# A nanobody interface with a phage tail completion protein

The target was a tail completion protein from unclassified Caudoviricetes: MTPEEKRLELHATLVRLLGSSNVYHQPPENLALRFPAIIYERVDYDVEYADDRPYHSVRQWQVSVVSQEPTHPVVDKLMELPTANFKTRYVVSGMQHDVVTIYY

The starting binder was a nanobody (VHH): EVQLVESGGGLVQAGGSLRLSCAASGRELGNKAVGWFRQAPGKERTFVARIFHPGDVHYYADSVKGRFTISRDNAKNTVYLQMNSLKPEDTAIYYCAAHAAHEIVGDWAYWGQGTQVTVSS

The predicted pose of the binder on its target:
């Protein structure tokens, strides 16, 4: 898969898990988002882990679940993904943010 | 190709313990992500636990949190599920599964044949 094909597959997976099209890849600051939402972006650093297949490469993605609910169920679904790691949780302007990283 | 073989299932009374093993052979894919799933009679297969290397990141379903522990032994290419304080609702076929970096996100490409766990009252 090309990098863009991998991003589109990740996007499709996030839409399925959230159950809506409120999934945004690096949205512009002034875009009016609809919530609950997933916002994701690639983290700019090398992703290495032990793999005996040298042409297999992965990226790290920061995936943020943003909702008015204190415990949105999609966070648990994200954490069930094979490479998910919970990073942080915070509230800004009454919105819950749950941040997960995924290798893909 | 990778083959996963579960072992350690059996019949146990409520409150008892079992340790399941998932041994990988062929290529070394058990170092990436290995998960345990279970399927109770008449129900869909559900997530139990998974472990992800590097960093030994683990995650558990709420129904088993505090009772089950997932771990790995890289030298033996094996992942374990220690199941304590077993309840009749834990009765199921337990499957181990593996994910490799080239897989579609969220897909578990390799599955064992399963091992039966039966918890009697």
């Amino acid at each position: 898969m090309t990098p863009e094909e991998k991003r589109l597959e990740l996007h499709a997976t996030l839409v399925r898990l959230l159950g809506s099209s409120n999934v945004y890849h690096q949205p512009p600051e002034n875009l009016a988002l609809r919530f609950p939402a997933i916002i994701y972006e690639r983290v700019d650093y090398d992703v290495e882990y032990a793999d005996d297949r040298p042409y297999h490469s992965v990226r790290q993605w920061q995936v943020s679940v943003v909702s008015q609910e204190p415990t949105h169920p999609v966070v648990d679904k994200l954490m069930e993904l094979p490479t998910a790691n919970f990073k942080t949780r915070y509230v800004v302007s009454g919105m819950q943010h749950d941040v997960v990283t995924i290798y893909y | 190709e990778v083959q996963l073989v579960e072992s350690g299932g059996g019949l146990v009374q409520a409150g008892g313990s079992l340790r399941l093993s998932c041994a990988a052979s062929g290529r070394e894919l058990g170092n990436k992500a290995v998960g345990w799933f279970r399927q109770a009679p008449g129900k869909e297969r559900t997530f139990v636990a998974r472990i992800f290397h590097p960093g030994d990141v683990h995650y558990y379903a709420d129904s088993v949190k505090g009772r089950f522990t997932i771990s790995r032994d890289n030298a033996k290419n094996t992942v374990y599920l220690q199941m304590n304080s077993l309840k009749p609702e834990d009765t199921a076929i337990y499957y181990c599964a593996a994910h490799a970096a080239h897989e579609i996100v969220g897909d578990w490409a390799y599955w064992g044949q399963g091992t039966q766990v039966t918890v009697s009252s």

Residues are numbered sequentially along each chain, without an antibody numbering scheme. The site centred on the target's L81–A84 loop. Around it lay helical residues (E9, L10, T13, D76, M79, E80), strand residues (N85, Y103, Y104) and a loop region running from Y49 to V58. All structures here were modelled, so every effect on binding is a prediction, not a measurement.

Each variant was made from the best design so far, called the reference, and compared with it.

## The aromatic residues of CDR2

Y59A removed a binder ring that hydrogen-bonded to target D76 and lay against M79 and E80. The variant ranked far worse and could not be placed reliably on the target. Alanine offers neither a hydroxyl nor a broad surface, and losing both probably mattered.

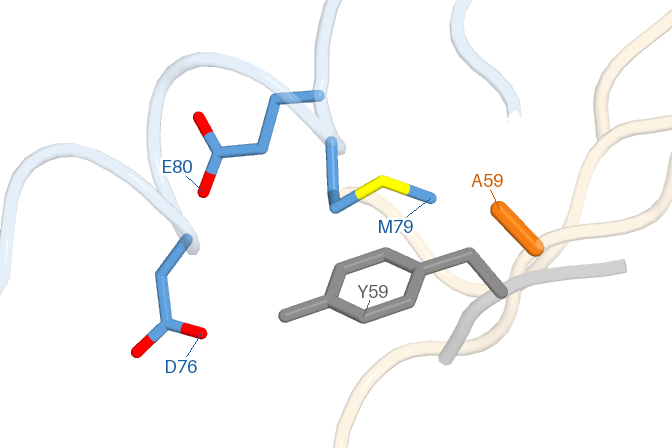
Y59A beside target D76, M79 and E80, with the old side chain gray, the new one orange and target residues blue. Throughout, dashed lines are the polar contacts of just the one model drawn; the text follows the consensus of the predictions, so the two can differ.

F52L replaced a ring that rested on target T83 and Y103. Predicted affinity was essentially unchanged, and the reference kept F52. Leucine held the T83 contact but lost Y103, suggesting that an aliphatic side chain could do most of this job.

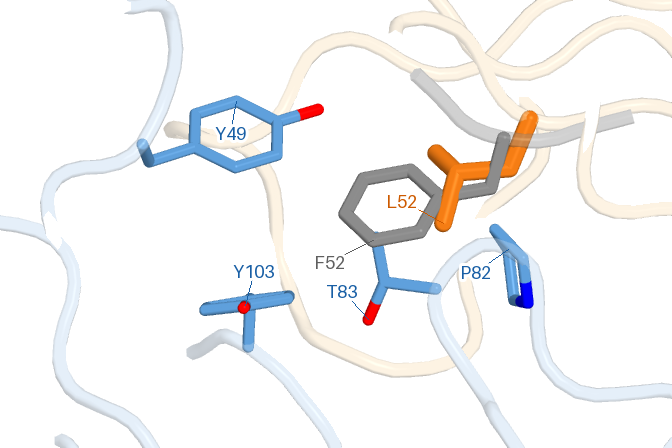
F52L with target Y49, P82, T83 and Y103.

## Along CDR3

A101F+H102L changed two binder residues at the fringe of the site: A101 grazed target K6 and V58, and H102 grazed target H56. The pair was predicted to bind far worse, and no dependable pose emerged. Crowding by the phenylalanine was one possibility, but the two effects could not be separated.

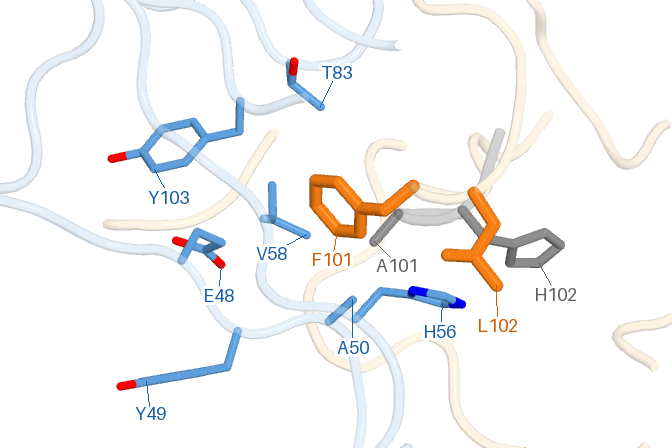
A101F+H102L among target residues including Y49, H56, V58 and Y103.

A101K changed only the alanine near target K6 and V58. It was strongly disfavored by the calculation, with the binding mode left uncertain. Both variants that enlarged position 101 fared badly, which hinted at limited room.

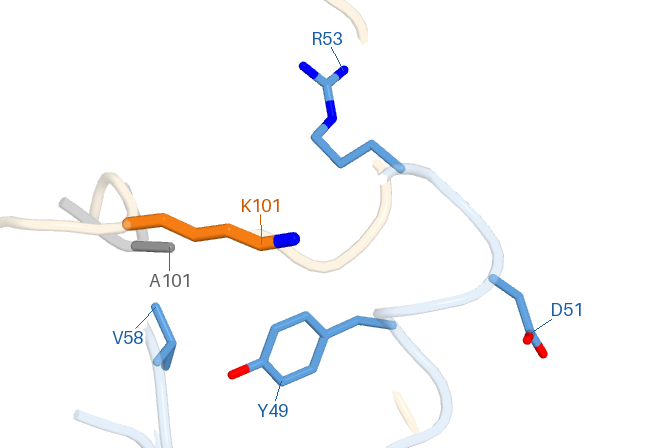
A101K with target Y49, D51, R53 and V58.

H99T+W108E replaced two binder rings that both leaned on target P82. Predicted affinity decreased sharply, and the new contacts could not be read reliably. Aromatic rings pack well against proline, so the pair may have dismantled part of its enclosure.

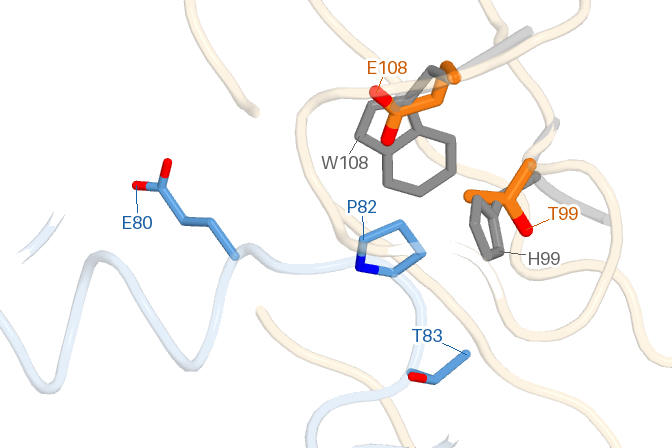
H99T+W108E laid onto the reference pose, with target E80, P82 and T83.

G106D added an acidic side chain where the binder only brushed target L81 and P82. The variant was far inferior by the score and had no settled pose. Glycine permits close approach and unusual backbone angles, either of which this loop may have needed.

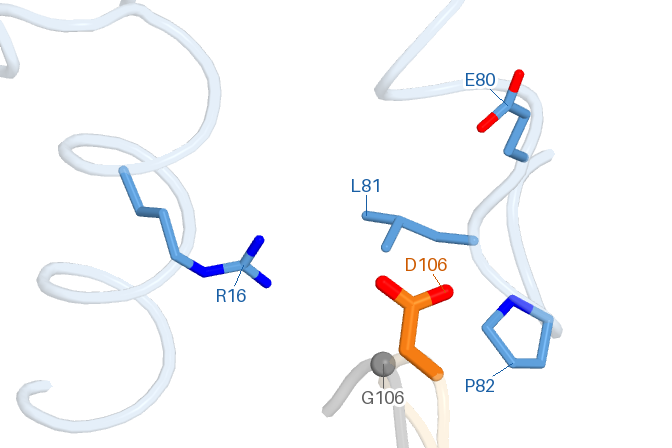
G106D with target R16, E80, L81 and P82.

## The target's P82 loop and its surroundings

R50H shortened a CDR2 arginine that touched target P82 and hydrogen-bonded to the backbone of M79, L81 and A84. The variant was predicted to bind far worse, and its placement was unclear. Backbone carbonyls suit a long, positively charged donor, and histidine, shorter and mostly neutral, probably could not serve them.

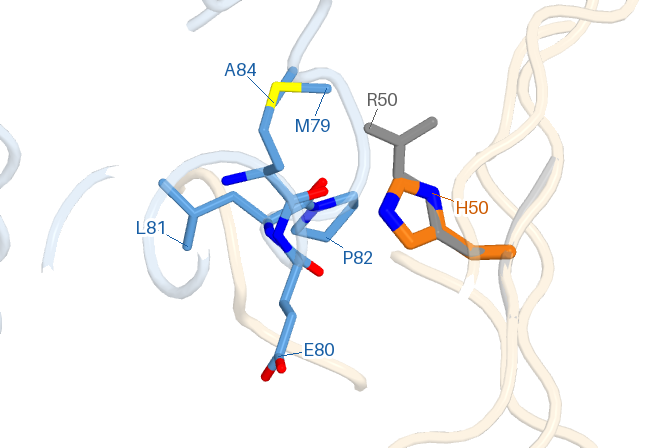
R50H laid onto the reference pose, with target M79, E80, L81, P82 and A84.

R50E+Y59R altered that same backbone-binding arginine along with the tyrosine bonded to target D76. It ranked far worse, without a trustworthy complex. Glutamate cannot ordinarily donate hydrogen bonds to carbonyls, and Y59 had already proved sensitive, so either edit could have been responsible.

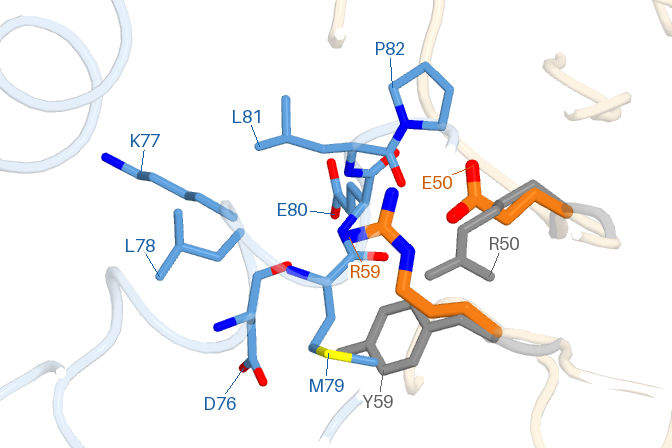
R50E+Y59R laid onto the reference pose, with target residues D76 through P82.

V57S+W108E exchanged a CDR2 valine resting on target N85 and the CDR3 tryptophan on target P82. The calculation strongly disfavored it and left the pose unresolved. Both edits traded packing surface for polarity, a plausible cost, although the share due to V57S remained unknown.

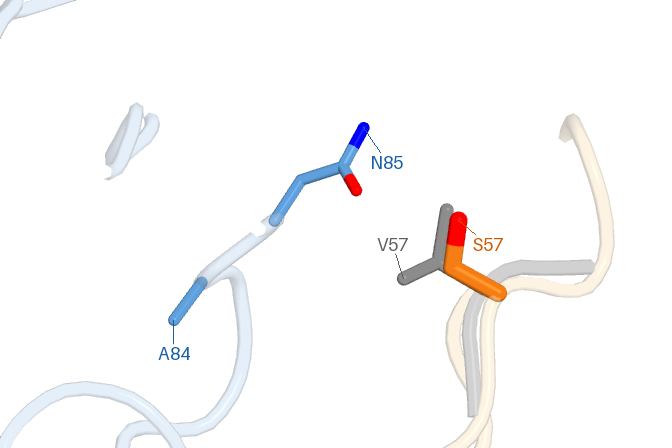
V57S laid onto the reference pose, with target A84 and N85.

E103L replaced a CDR3 glutamate in marginal contact with target Y104. Predicted affinity decreased, though less steeply than in the preceding variants. No reliable pose was obtained, and so faint an original contact did not explain the loss.

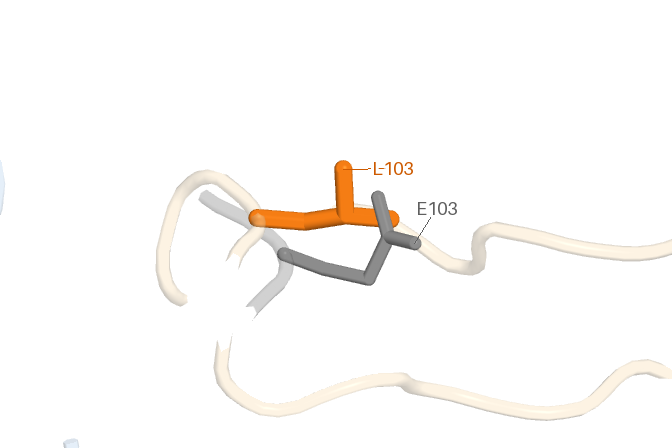
E103L, with no target residue near enough to be drawn.

R27I+R50K changed a CDR1 arginine with no steady target contact and the CDR2 arginine bonded to the target backbone. The variant was predicted to bind better and became the reference, carrying both edits forward. Binder K50 kept the bonds to target M79, L81 and A84 and added one to the backbone of P82. Binder I27 made no lasting contact, and Y59 stopped packing against target E80. Lysine's compact ammonium group may have fitted among the carbonyls better than arginine's flat guanidinium, while retaining the reach and positive charge that histidine and glutamate lacked. Neither edit was tested alone, however, so the gain belonged to the pair.

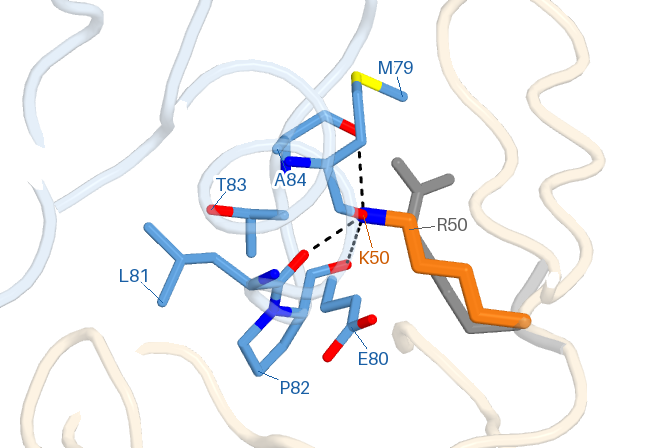
R50K with target residues M79 through A84.

A33L enlarged a CDR1 alanine that sat against target P82. It was far inferior to the new reference by the score, and its docking was uncertain. A methyl group already reached the proline, so leucine probably overfilled the space.

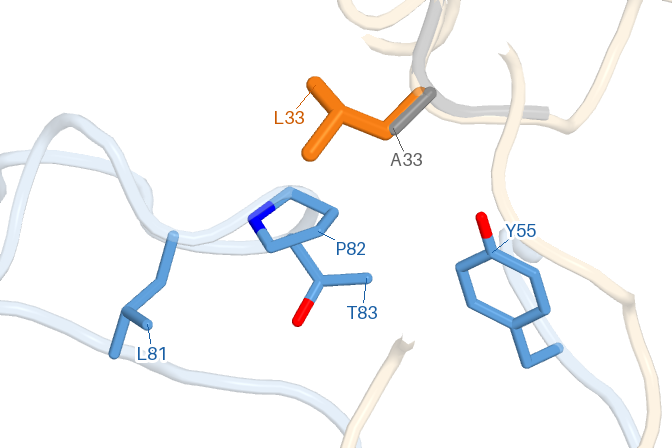
A33L laid onto the reference pose, with target Y55, L81, P82 and T83.

K50R+G106F restored arginine at the backbone-binding position and replaced the glycine that skimmed target L81 and P82. Predicted affinity decreased greatly, with no well-defined pose. Arginine had supported a pose in the starting design, whereas G106D had not, so suspicion fell mainly on losing the glycine. The reversal at position 50 may also have contributed.

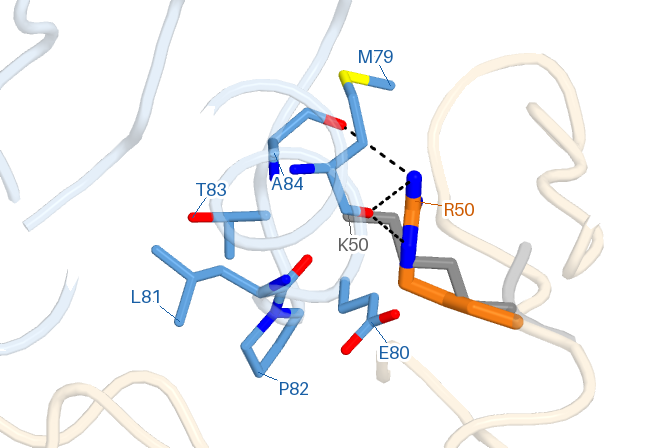
K50R with target residues M79 through A84.

## From the target's E9 helix across to Y49

I104H replaced a CDR3 isoleucine that lay against target E9. Predicted affinity increased, and this variant became the reference. Binder H104 still packed against E9 and now hydrogen-bonded to both E9 and T13. Elsewhere, binder N31 and A101 gained contact with target P54, and binder H99 with target Y55. Histidine likely suited this polar helix face because it could both pack and form hydrogen bonds, and it may have helped seat the neighbouring loops.

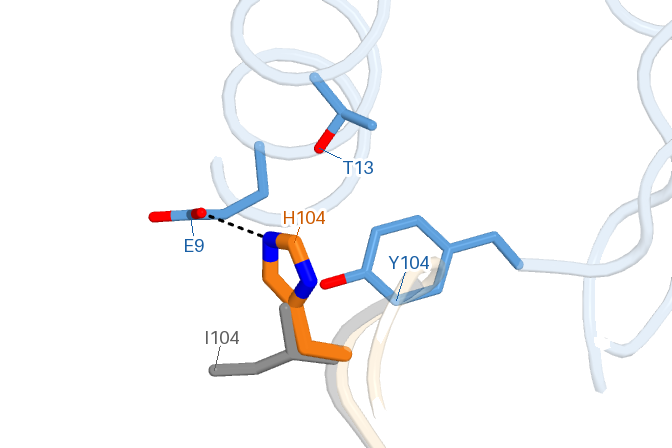
I104H with target E9, T13 and Y104.

W108E, now on its own, removed the CDR3 tryptophan from target P82. The variant ranked far worse and yielded no credible pose. Putting a charge in place of a broad ring probably spoiled the packing around the proline. This edit could therefore have been enough to account for the two earlier losses that included it, though that did not clear H99T or V57S.

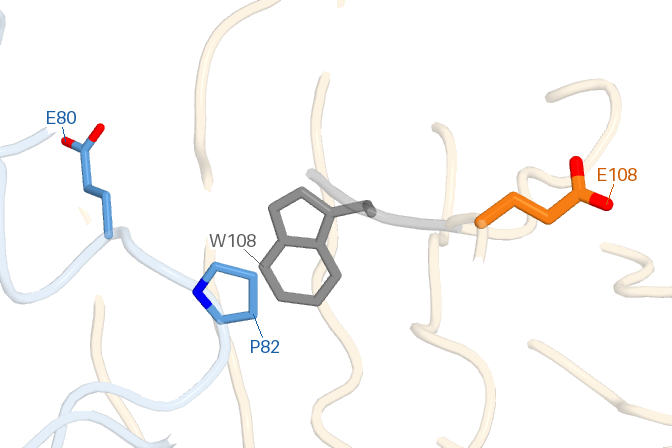
W108E laid onto the reference pose, with target E80 and P82.

N31Y enlarged the CDR1 asparagine that touched target P54. It was predicted to bind worse. The pose shifted, leaving Y31 only glancing off target Y49. Binder K32 gained a salt bridge to target D52, and binder F52 reached target N85, but F52 and H99 both lost their packing on target Y55, and H99 its hydrogen bond to it. The new contacts apparently did not repay those given up.

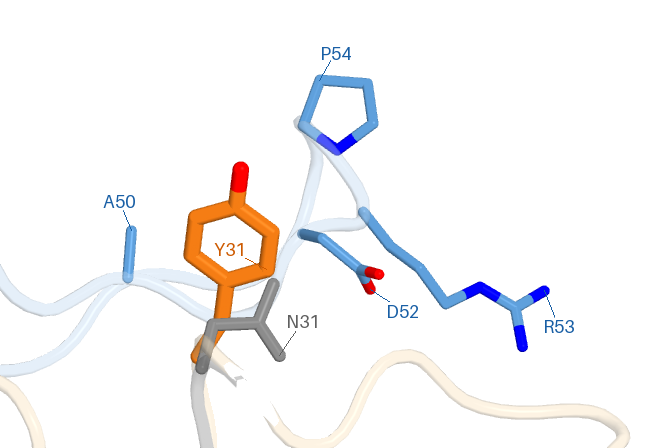
N31Y with target A50, D52, R53 and P54.

F52P replaced the CDR2 ring that by now touched target Y55, T83 and Y103. It was strongly disfavored by the calculation. Proline kept only T83, and the binder moved. Its H53 met target Y49, but N31 left target P54 and H99 lost its hydrogen bond to target Y55. Binder D62 also drew away from the like charge of target D76, evidently too little relief. Since leucine had been tolerated earlier, proline's short reach or constrained backbone seemed a likelier cause than lost aromaticity.

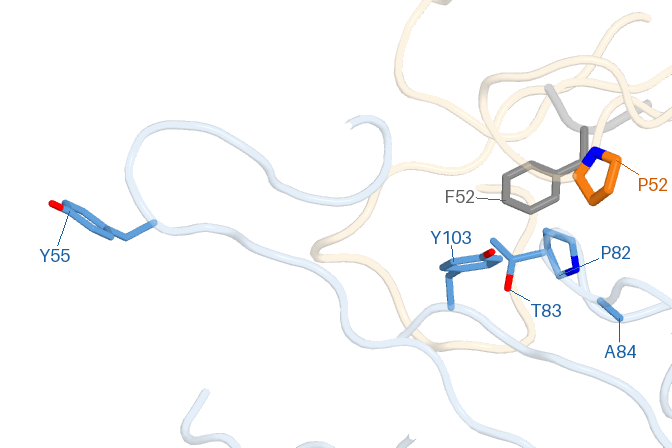
F52P with target Y55, P82, T83, A84 and Y103.

P54D+E103W changed the binder's CDR2 proline, which lay against target Y49, and the CDR3 glutamate at the edge of target Y104. The pair ranked far worse and could not be positioned with confidence. Losing the proline–tyrosine packing may have hurt, but so might losing E103, as E103L had suggested.

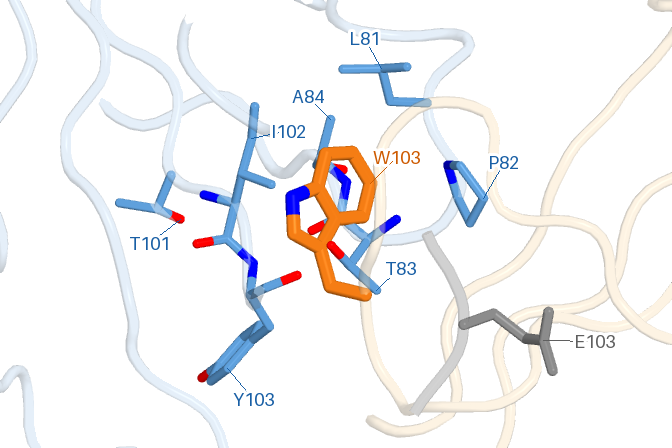
E103W laid onto the reference pose, with target L81 through A84 and T101 through Y103.

## The interface as a whole

The best design carried R27I+R50K+I104H. It ranked far better than the start, and its interface was predicted with moderate confidence.

Its sequence was: EVQLVESGGGLVQAGGSLRLSCAASGIELGNKAVGWFRQAPGKERTFVAKIFHPGDVHYYADSVKGRFTISRDNAKNTVYLQMNSLKPEDTAIYYCAAHAAHEHVGDWAYWGQGTQVTVSS

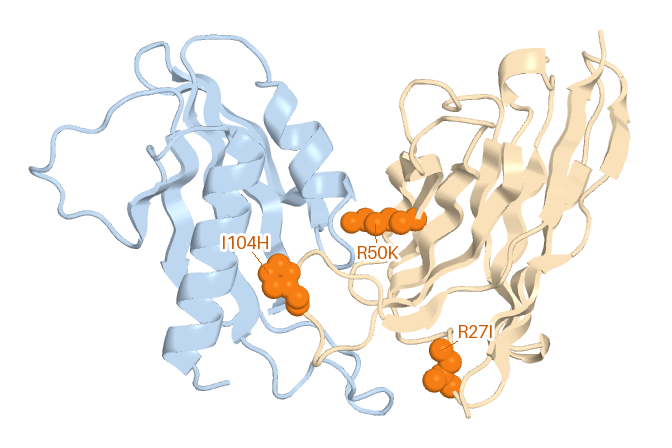
The final complex, with the target pale blue, the binder pale orange and the side chains changed by R27I+R50K+I104H as orange spheres.

The predictions favored a binder that enclosed target P82 and bonded to the backbone around it. On the binder, that meant a long, positive donor at 50 (lysine did best, tested alongside R27I), a small residue at 33 and tryptophan at 108, with H99 also lining the proline.

Around this core, they favored tyrosine at 59 for target D76 and M79, phenylalanine or leucine at 52 for target T83, and hydrogen-bonding histidine at 104 for target E9 and T13. Binder F47 and V105 supplied further packing but were never varied.

The predictions argued against added bulk at binder positions 31, 33, 101 and 106, proline at 52, and glutamate in place of the ring at 108. They also favored keeping E103, for reasons its contacts did not reveal. At this site, a residue that hardly touched the target was not necessarily free to change.